Engineer: The target is a DUF167 domain-containing protein, or possibly a single domain of it. Its sequence is: MKSINVKVSHGKGGISEEEGFIRVHTMEPRENNRANIDVKRQISKYYQVPFTCIRIISGQRSKNKIVEIDL

The binder is an antibody Fv, with each chain numbered sequentially, and it starts as: VH: EVQLQESGPSLVKPSQTLSLTCSVTGDSISNNAMSWIRKFPGNKLEYMGYIYYDGSTYYHPSLKSRISITRDTSKNQYYLQLNSVTTEDTATYYCARMGSNYWGQGTSVTVSS VL: DIVLTQSPATLSVTPGDSVSLSCRASQSILDQLHWYQQKSHESPRLLIKYAFDRVSGIPSRFSGSGSGTDFTLSINSVETEDFGMYFCQQAFIKALTFGGGTKLEIK

Co-folded model of the target and the binder:
């Protein structure tokens, strides 16, 4: 189990590792969990883990999130 | 170029332990999730388990009492042990980098008296 | 476990035909589905990742579609080199599973 700090930005650009957090860019709107699903999808691809291994444990409606990765 | 190669016995007796090695060249196994997959007679594929880049493992529930996946990062190798084999474990065994086109050639293992 | 049901079990075609292979998941897996090809005496070959994403080097006659529970691999104008087994595989939950496979064979 590993926790990471995630900052979400609107736009193209994918994932970048920054000091103390991971930035995820999404073009998806913040409605019906669309942005959150896309953020989880991108993180699961980046860490090469199954989708449900990525859980947003804090900040579901915020651009600043804490994400748990179940390794 | 990344290459994977399985090695180990082709014949194992029932109740013994099957031990296989996957040797990897061209990339570090510490950078990737690495897996063992087998194909049964009749063309059925089964994900047996995998080892993540931090050394943590996941085993398919049907095997978890009998399976062990370990690695030696200094040799760039990872290993499969399957205890208490039966004829139902007869299969072609593959090592593979998860979610990729990097697979070993496969090694045929027969479990027979 | 997520069960993937592939149909048909066998598909007999003539080179030049266009075909669709079905994979149905026992629950929604979003787009978390991969397609593999396996020819006789070869290791599986990844064709499509995440339902739609063709892997580099895979011919454009292969395409994937679907989401949720119903997924399709399409092969436009089958070539002789395409005959073999095709498997879907889910990447949604940790207990990764394969479908039972579809055999594509020459009529």
């Amino acid at each position: 189990m590993k926790s990471i700090n995630v900052k979400v930005s609107h736009g193209k650009g994918g994932i970048s590792e920054e000091e103390g957090f991971i930035r995820v860019h999404t073009m998806e709107p913040r409605e019906n969990n669309r942005a959150n699903i896309d953020v989880k999808r991108q993180i699961s691809k980046y860490y090469q883990v199954p989708f449900t291994c990525i859980r947003i444990i804090s900040g579901q409606r915020s651009k600043n999130k804490i994400v748990e990765i179940d390794l | 170029e990344v290459q994977l190669q399985e090695s180990g016995p082709s014949l194992v007796k029932p109740s013994q332990t099957l031990s296989l090695t996957c040797s990897v060249t061209g990339d570090s196994i510490s950078n990737n999730a690495m897996s063992w997959i087998r194909k049964f007679p009749g063309n059925k594929l089964e994900y047996m388990g995998y080892i993540y880049y931090d050394g943590s493992t996941y085993y398919h529930p049907s095997l978890k009492s009998r399976i062990s996946i370990t690695r030696d990062t200094s040799k760039n190798q990872y290993y499969l042990q399957l205890n208490s084999v039966t004829t139902e474990d007869t299969a072609t065994y593959y090592c593979a980098r998860m979610g990729s086109n990097y697979w070993g050639q496969g090694t045929s293992v027969t479990v027979s008296s | 476990d997520i069960v993937l049901t592939q149909s048909p079990a066998t598909l007999s075609v003539t080179p030049g035909d266009s075909v669709s292979l079905s994979c149905r998941a026992s629950q929604s897996i979003l787009d978390q589905l991969h397609w593999y090809q396996q020819k006789s005496h070869e290791s599986p070959r990844l064709l499509i990742k995440y339902a739609f994403d063709r892997v580099s080097g895979i011919p454009s006659r292969f395409s994937g579609s679907g989401s949720g529970t119903d997924f399709t691999l399409s092969i436009n104008s089958v070539e002789t080199e395409d005959f073999g087994m095709y498997f879907c595989q889910q990447a949604f939950i940790k207990a990764l599973t394969f479908g039972g496979g579809t055999k594509l064979e020459i009529k």

Where is the site?

Analyst: It spans helical target residues including R41, S44, K45 and Y47, the Q48–P50 loop, and a helical turn at F51–C53. Nearby are both ends of the target, with K2, D70 and L71. The structures and binding outcomes we discuss are computed, not measured.

Engineer: What does light L30F, in CDR-L1, do?

Analyst: It is expected to reduce affinity. Leucine and phenylalanine both lie against target F51, so the ring finds no new partner. Its extra bulk may fit less well there.

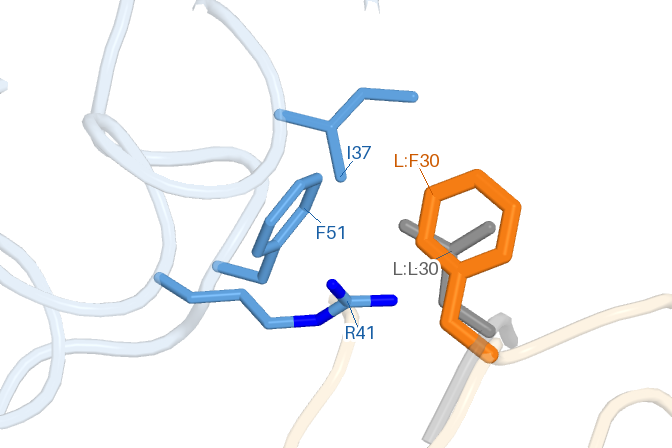
Light L30F near target I37, R41 and F51, with the old side chain gray, the new one orange and target residues blue. In every panel, a dashed line is a polar contact in that particular model; only those that persist from model to model count as bonds in the text.

Engineer: And light Y50E in CDR-L2 with light A91W in CDR-L3?

Analyst: Predicted affinity stays about the same, so the parent sequence stands. Glutamate keeps tyrosine's contact with target K45 and adds a salt bridge. Tryptophan retains alanine's backbone hydrogen bond to target F51, covers V49 and P50, and hydrogen-bonds to the V49 backbone. These additions bring no net gain, and the mutations cannot be judged separately.

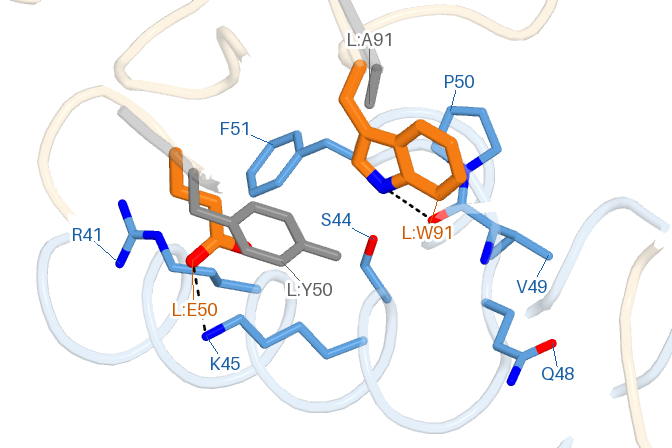
Light Y50E and A91W beside target R41, S44, K45 and Q48–F51.

Engineer: How does light D31Q, in CDR-L1, fare?

Analyst: It is expected to reduce affinity sharply. Aspartate forms a salt bridge with target R41, which neutral glutamine cannot do. The variant has no reliable modelled placement on the target, suggesting that the charge pair helps anchor the antibody.

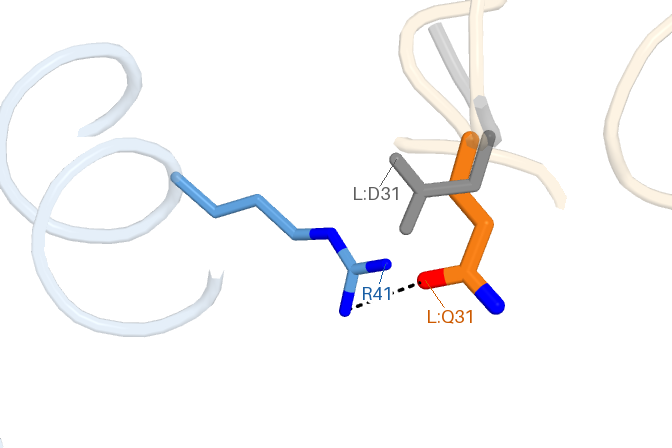
Light D31Q beside target R41.

Engineer: What about heavy D54R, in CDR-H2?

Analyst: This mutation is expected to enhance affinity, and it joins the parent sequence. Aspartate only grazes target L71, while arginine sits near target K2, another positive charge. Heavy Y53 also trades its packing against target Y47 for L71. That shift may help, but the contacts do not really explain the gain, since like charges normally repel.

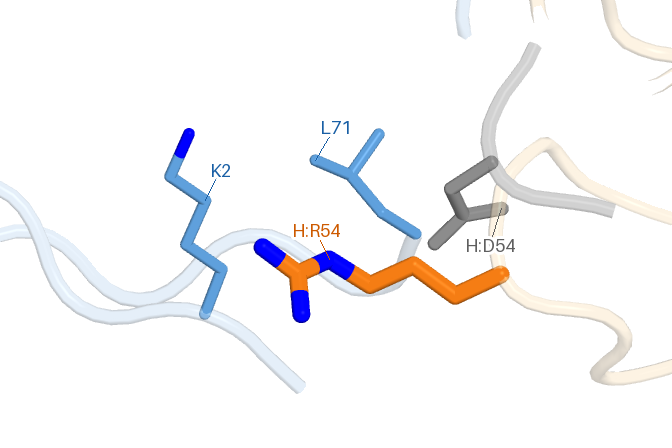
Heavy D54R near target K2 and L71.

Engineer: What happens with light F92W, in CDR-L3?

Analyst: The larger ring is expected to reduce affinity. Phenylalanine rests against target F51 and makes backbone hydrogen bonds to both F51 and T52. Tryptophan touches both residues, and light K94 settles against target D70, but the backbone bond to F51 disappears. The added bulk probably disturbs the pairing of the main chains.

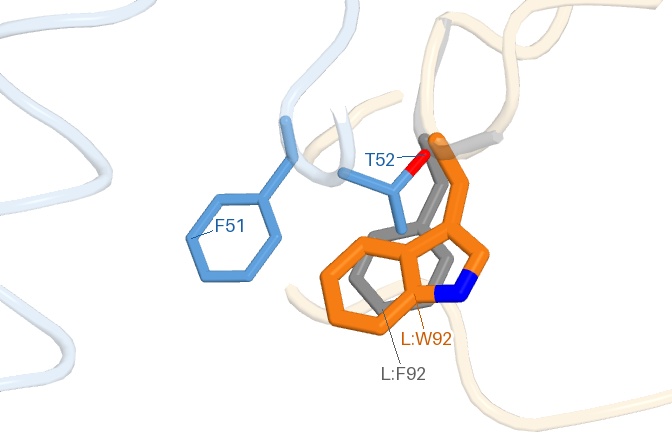
Light F92W beside target F51 and T52.

Engineer: And light Y50H with light D53G, both in CDR-L2?

Analyst: A large reduction in affinity is expected. In the parent sequence, tyrosine leans on target K45 and aspartate just brushes it. The variant yields no dependable complex. A smaller ring, a lost negative charge or a looser loop could each contribute.

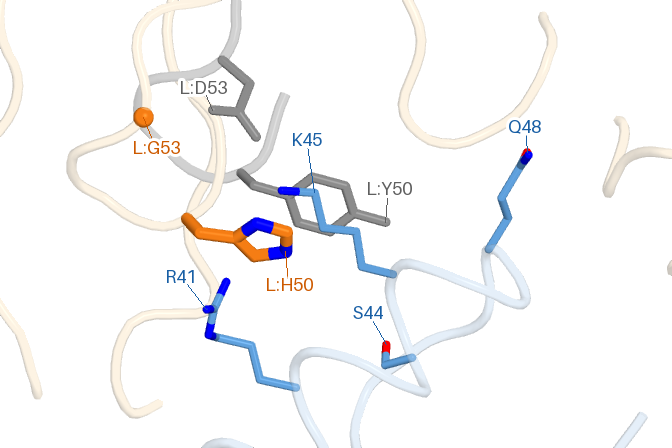
Light Y50H and D53G near target R41, S44, K45 and Q48.

Engineer: What comes of light Q32F, in CDR-L1?

Analyst: It is expected to enhance affinity and is carried forward alongside heavy R54. Glutamine lies against target F51 alone, whereas phenylalanine also reaches R41, S44 and K45, though light D31 loses some packing against R41. The ring probably fills the space between F51 and the helix, where the long stems of arginine and lysine offer nonpolar surface.

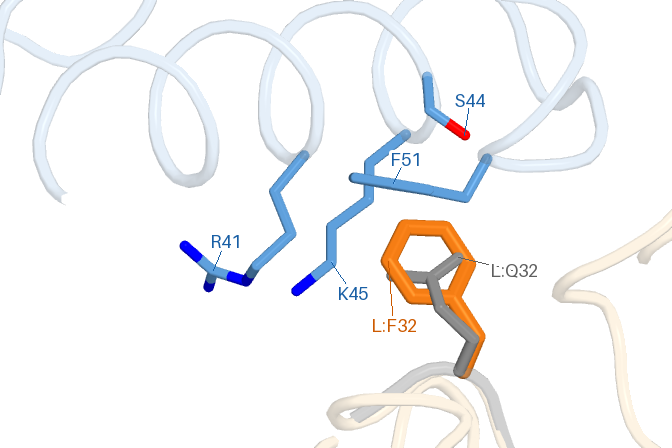
Light Q32F among target R41, S44, K45 and F51.

Engineer: How about light Y50R with light F92P?

Analyst: Together they are expected to reduce affinity severely, and the variant cannot be placed with confidence. Arginine would put a positive charge where tyrosine meets target K45. Proline removes the ring that covers target F51 and T52 and lacks a backbone NH for hydrogen bonding. Either could be responsible.

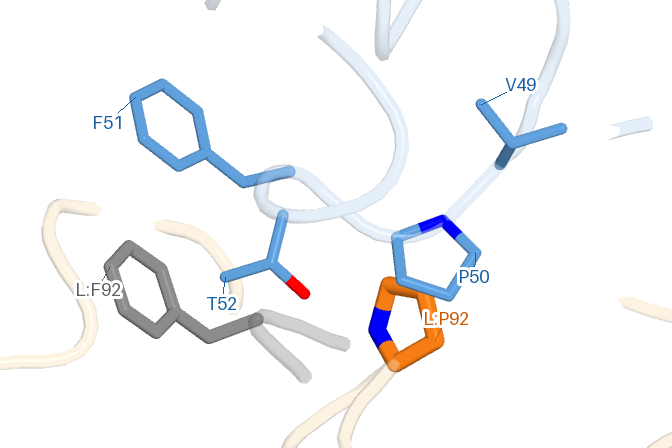
Light F92P near target V49, P50, F51 and T52, with the variant laid onto the parent sequence's pose.

Engineer: What does light Y50T do alone?

Analyst: Reduced affinity is expected. Threonine still touches target K45, as tyrosine does, but its short, branched side chain presumably covers less of the lysine.

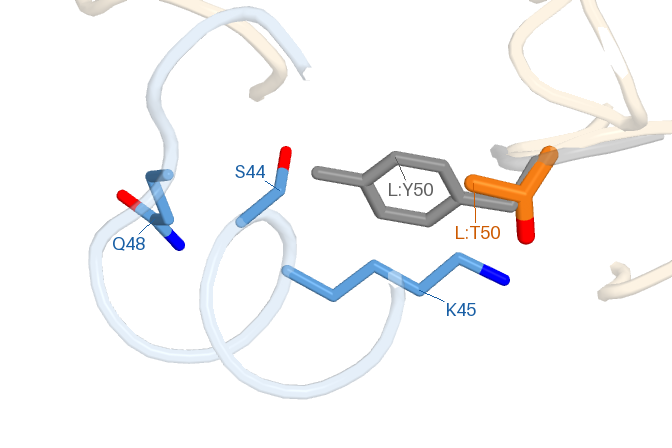
Light Y50T near target S44, K45 and Q48.

Engineer: And heavy M98L, in CDR-H3?

Analyst: It is expected to leave affinity essentially unchanged, so methionine stays. Both side chains only skim target Q48, and exchanging similar nonpolar residues at the fringe seems to matter little.

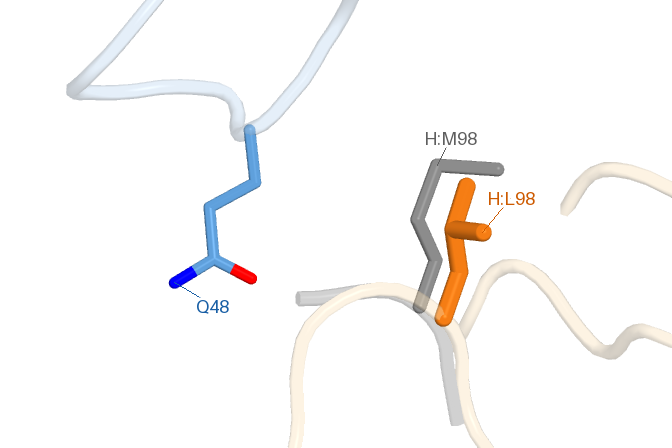
Heavy M98L near target Q48.

Engineer: How does light F32N compare with the parent sequence?

Analyst: Asparagine is expected to reduce affinity. Where phenylalanine spans target R41, S44, K45 and F51, this short polar side chain keeps only a faint contact with F51, likely leaving the space unfilled.

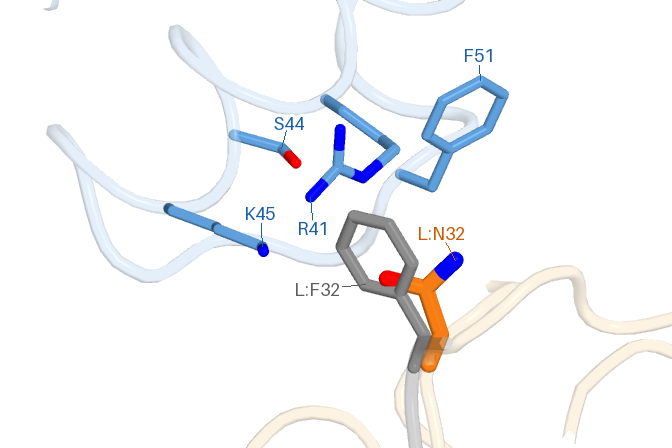
Light F32N among target R41, S44, K45 and F51.

Engineer: What about light F92R?

Analyst: That is expected to reduce affinity greatly. Arginine preserves the backbone hydrogen bonds and the contact with target F51, but loses phenylalanine's packing against T52. New contacts from heavy Y52 to target C53 and heavy R54 to target L71 do not compensate. A flexible, charged side chain seems a poor substitute for the ring, even with the backbone pairing intact.

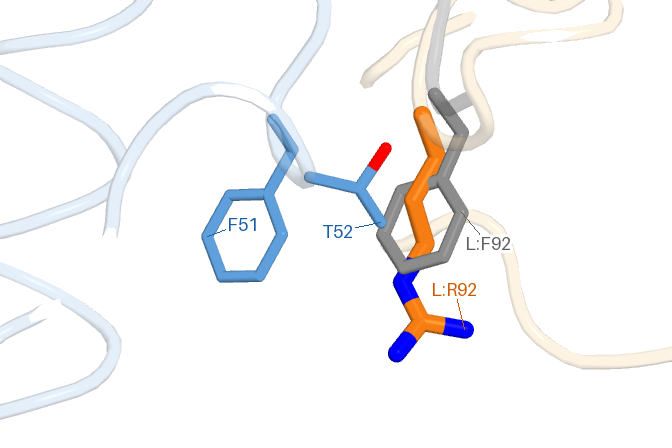
Light F92R beside target F51 and T52.

Engineer: And light F32D?

Analyst: Here the expected reduction in affinity is large. Aspartate gives up the ring's contacts with target R41, S44 and K45 and scarcely reaches F51, while heavy Y53 loses its packing against target L71. No salt bridge forms at this position despite the positive neighbours, so the charge may pay for shedding water without gaining a partner.

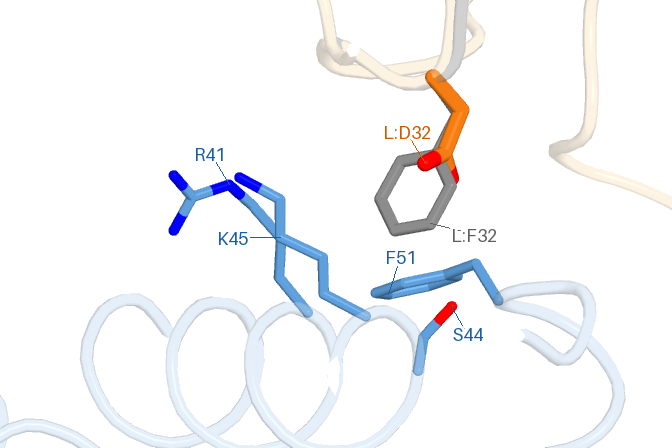
Light F32D among target R41, S44, K45 and F51.

Engineer: What is the outcome for light Y50F?

Analyst: Little change in affinity is expected, and tyrosine is retained. Phenylalanine lies against target K45 as tyrosine does, and light D31 regains packing against target R41. The hydroxyl appears dispensable, and the threonine result suggests that the ring's broad surface is the useful part.

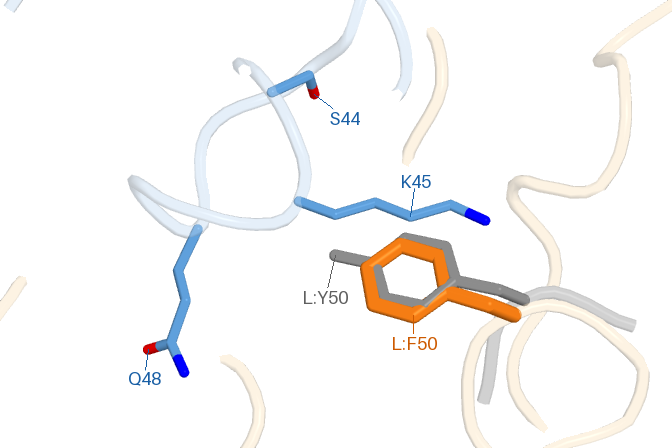
Light Y50F near target S44, K45 and Q48.

Engineer: What about heavy A33N, in CDR-H1, with light A91S?

Analyst: The pair is expected to enhance affinity, and both enter the parent sequence. Heavy A33 has no consistent target contact at this stage, whereas asparagine hydrogen-bonds to the backbone of target Q48. Light A91 only brushes target P50 and F51, but with serine the backbone bond to F51 seen at the start returns. Heavy R54 also meets target L71 and again nears K2, and light K94 reaches target P50. Small polar residues may seat the loops better, though neither mutation can take the credit alone.

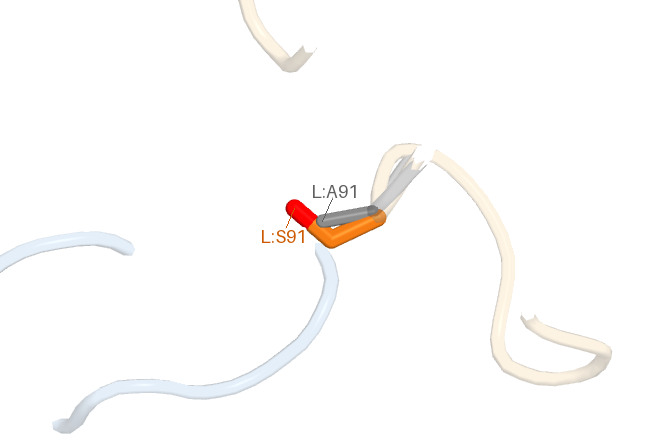
Light A91S, with no target residue close enough to be drawn.

Engineer: How do light L30I and light D31S fare together?

Analyst: They are expected to reduce affinity. Isoleucine keeps leucine's contact with target F51. Serine, however, loses aspartate's salt bridges to target R41 and K45 and hardly reaches R41. Packing is also lost between heavy R54 and target L71, light F32 and target K45, and light K94 and target P50. The missing charge is the likelier cause, given D31Q, but this variant does not isolate it.

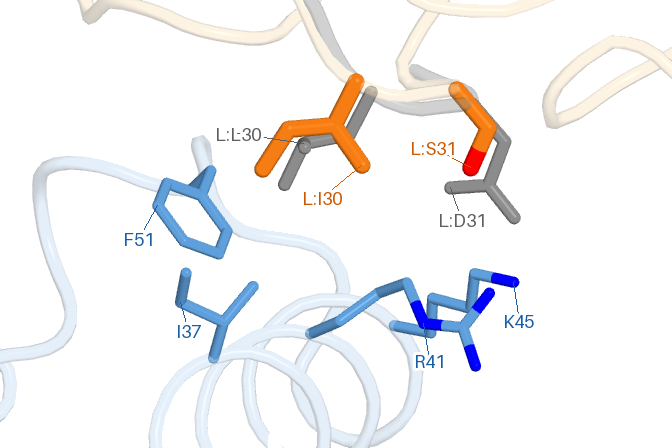
Light L30I and D31S near target I37, R41, K45 and F51.

Engineer: And heavy Y52N, in CDR-H2, with light L30I?

Analyst: Affinity is expected to hold roughly level, so neither is adopted. Isoleucine again rests against target F51. Asparagine exchanges tyrosine's packing against target V49 and L71 for a hydrogen bond to the L71 backbone. Heavy S56 loses its own bond to that backbone, while heavy R54 loses contact with target L71 and is no longer near K2. These changes may roughly cancel.

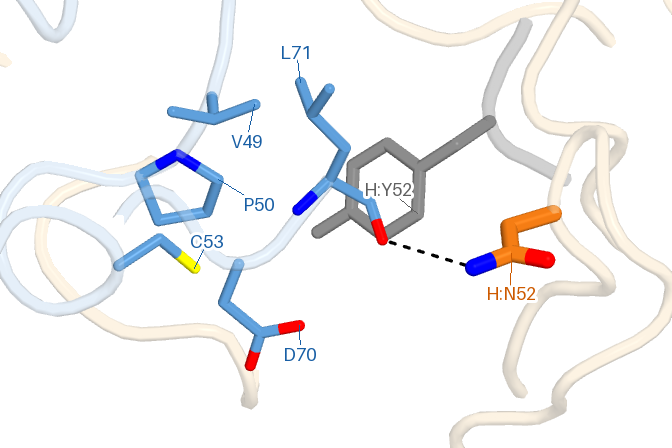
Heavy Y52N near target V49, P50, C53, D70 and L71.

Engineer: Which design is best overall?

Analyst: The one carrying heavy A33N and D54R with light Q32F and A91S. It is expected to enhance affinity greatly over the start, and its interface is predicted with confidence. Its sequence is: VH: EVQLQESGPSLVKPSQTLSLTCSVTGDSISNNNMSWIRKFPGNKLEYMGYIYYRGSTYYHPSLKSRISITRDTSKNQYYLQLNSVTTEDTATYYCARMGSNYWGQGTSVTVSS VL: DIVLTQSPATLSVTPGDSVSLSCRASQSILDFLHWYQQKSHESPRLLIKYAFDRVSGIPSRFSGSGSGTDFTLSINSVETEDFGMYFCQQSFIKALTFGGGTKLEIK

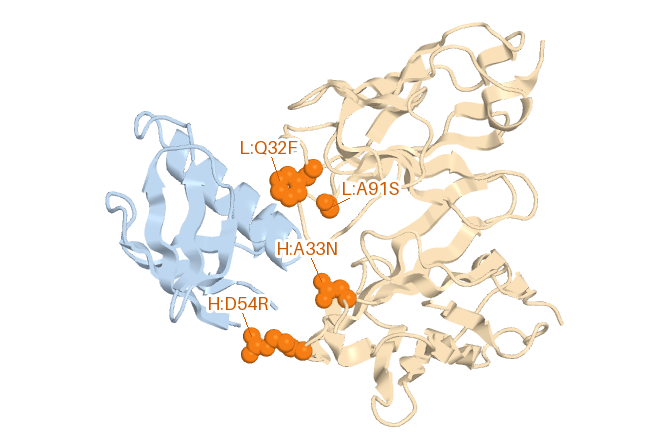
The whole final complex, with the target pale blue, the binder pale orange and side chains that differ from the start as orange spheres.

Engineer: So what does this target want from a binder?

Analyst: The predictions favor nonpolar cover around target F51, with phenylalanine at light 32 and 92 and an aliphatic residue such as leucine at light 30. The backbone at light 91 and 92 pairs with target F51 and T52. For target R41 and K45, they favor aspartate at light 31, with tyrosine or phenylalanine at light 50 against the lysine. Light K94 pairs with target D70 in the best design, though it is never varied.

Heavy N33 and light S91 are favored as a pair, with the asparagine bonding to the target Q48 backbone. CDR-H2 gathers around target L71, and arginine is preferred to aspartate at heavy 54 for reasons that remain unclear.

The predictions argue against removing the negative charge at light 31, placing short polar or acidic residues at light 32, and using threonine at light 50. They also disfavor arginine at light 92 and extra bulk at light 30 or 92.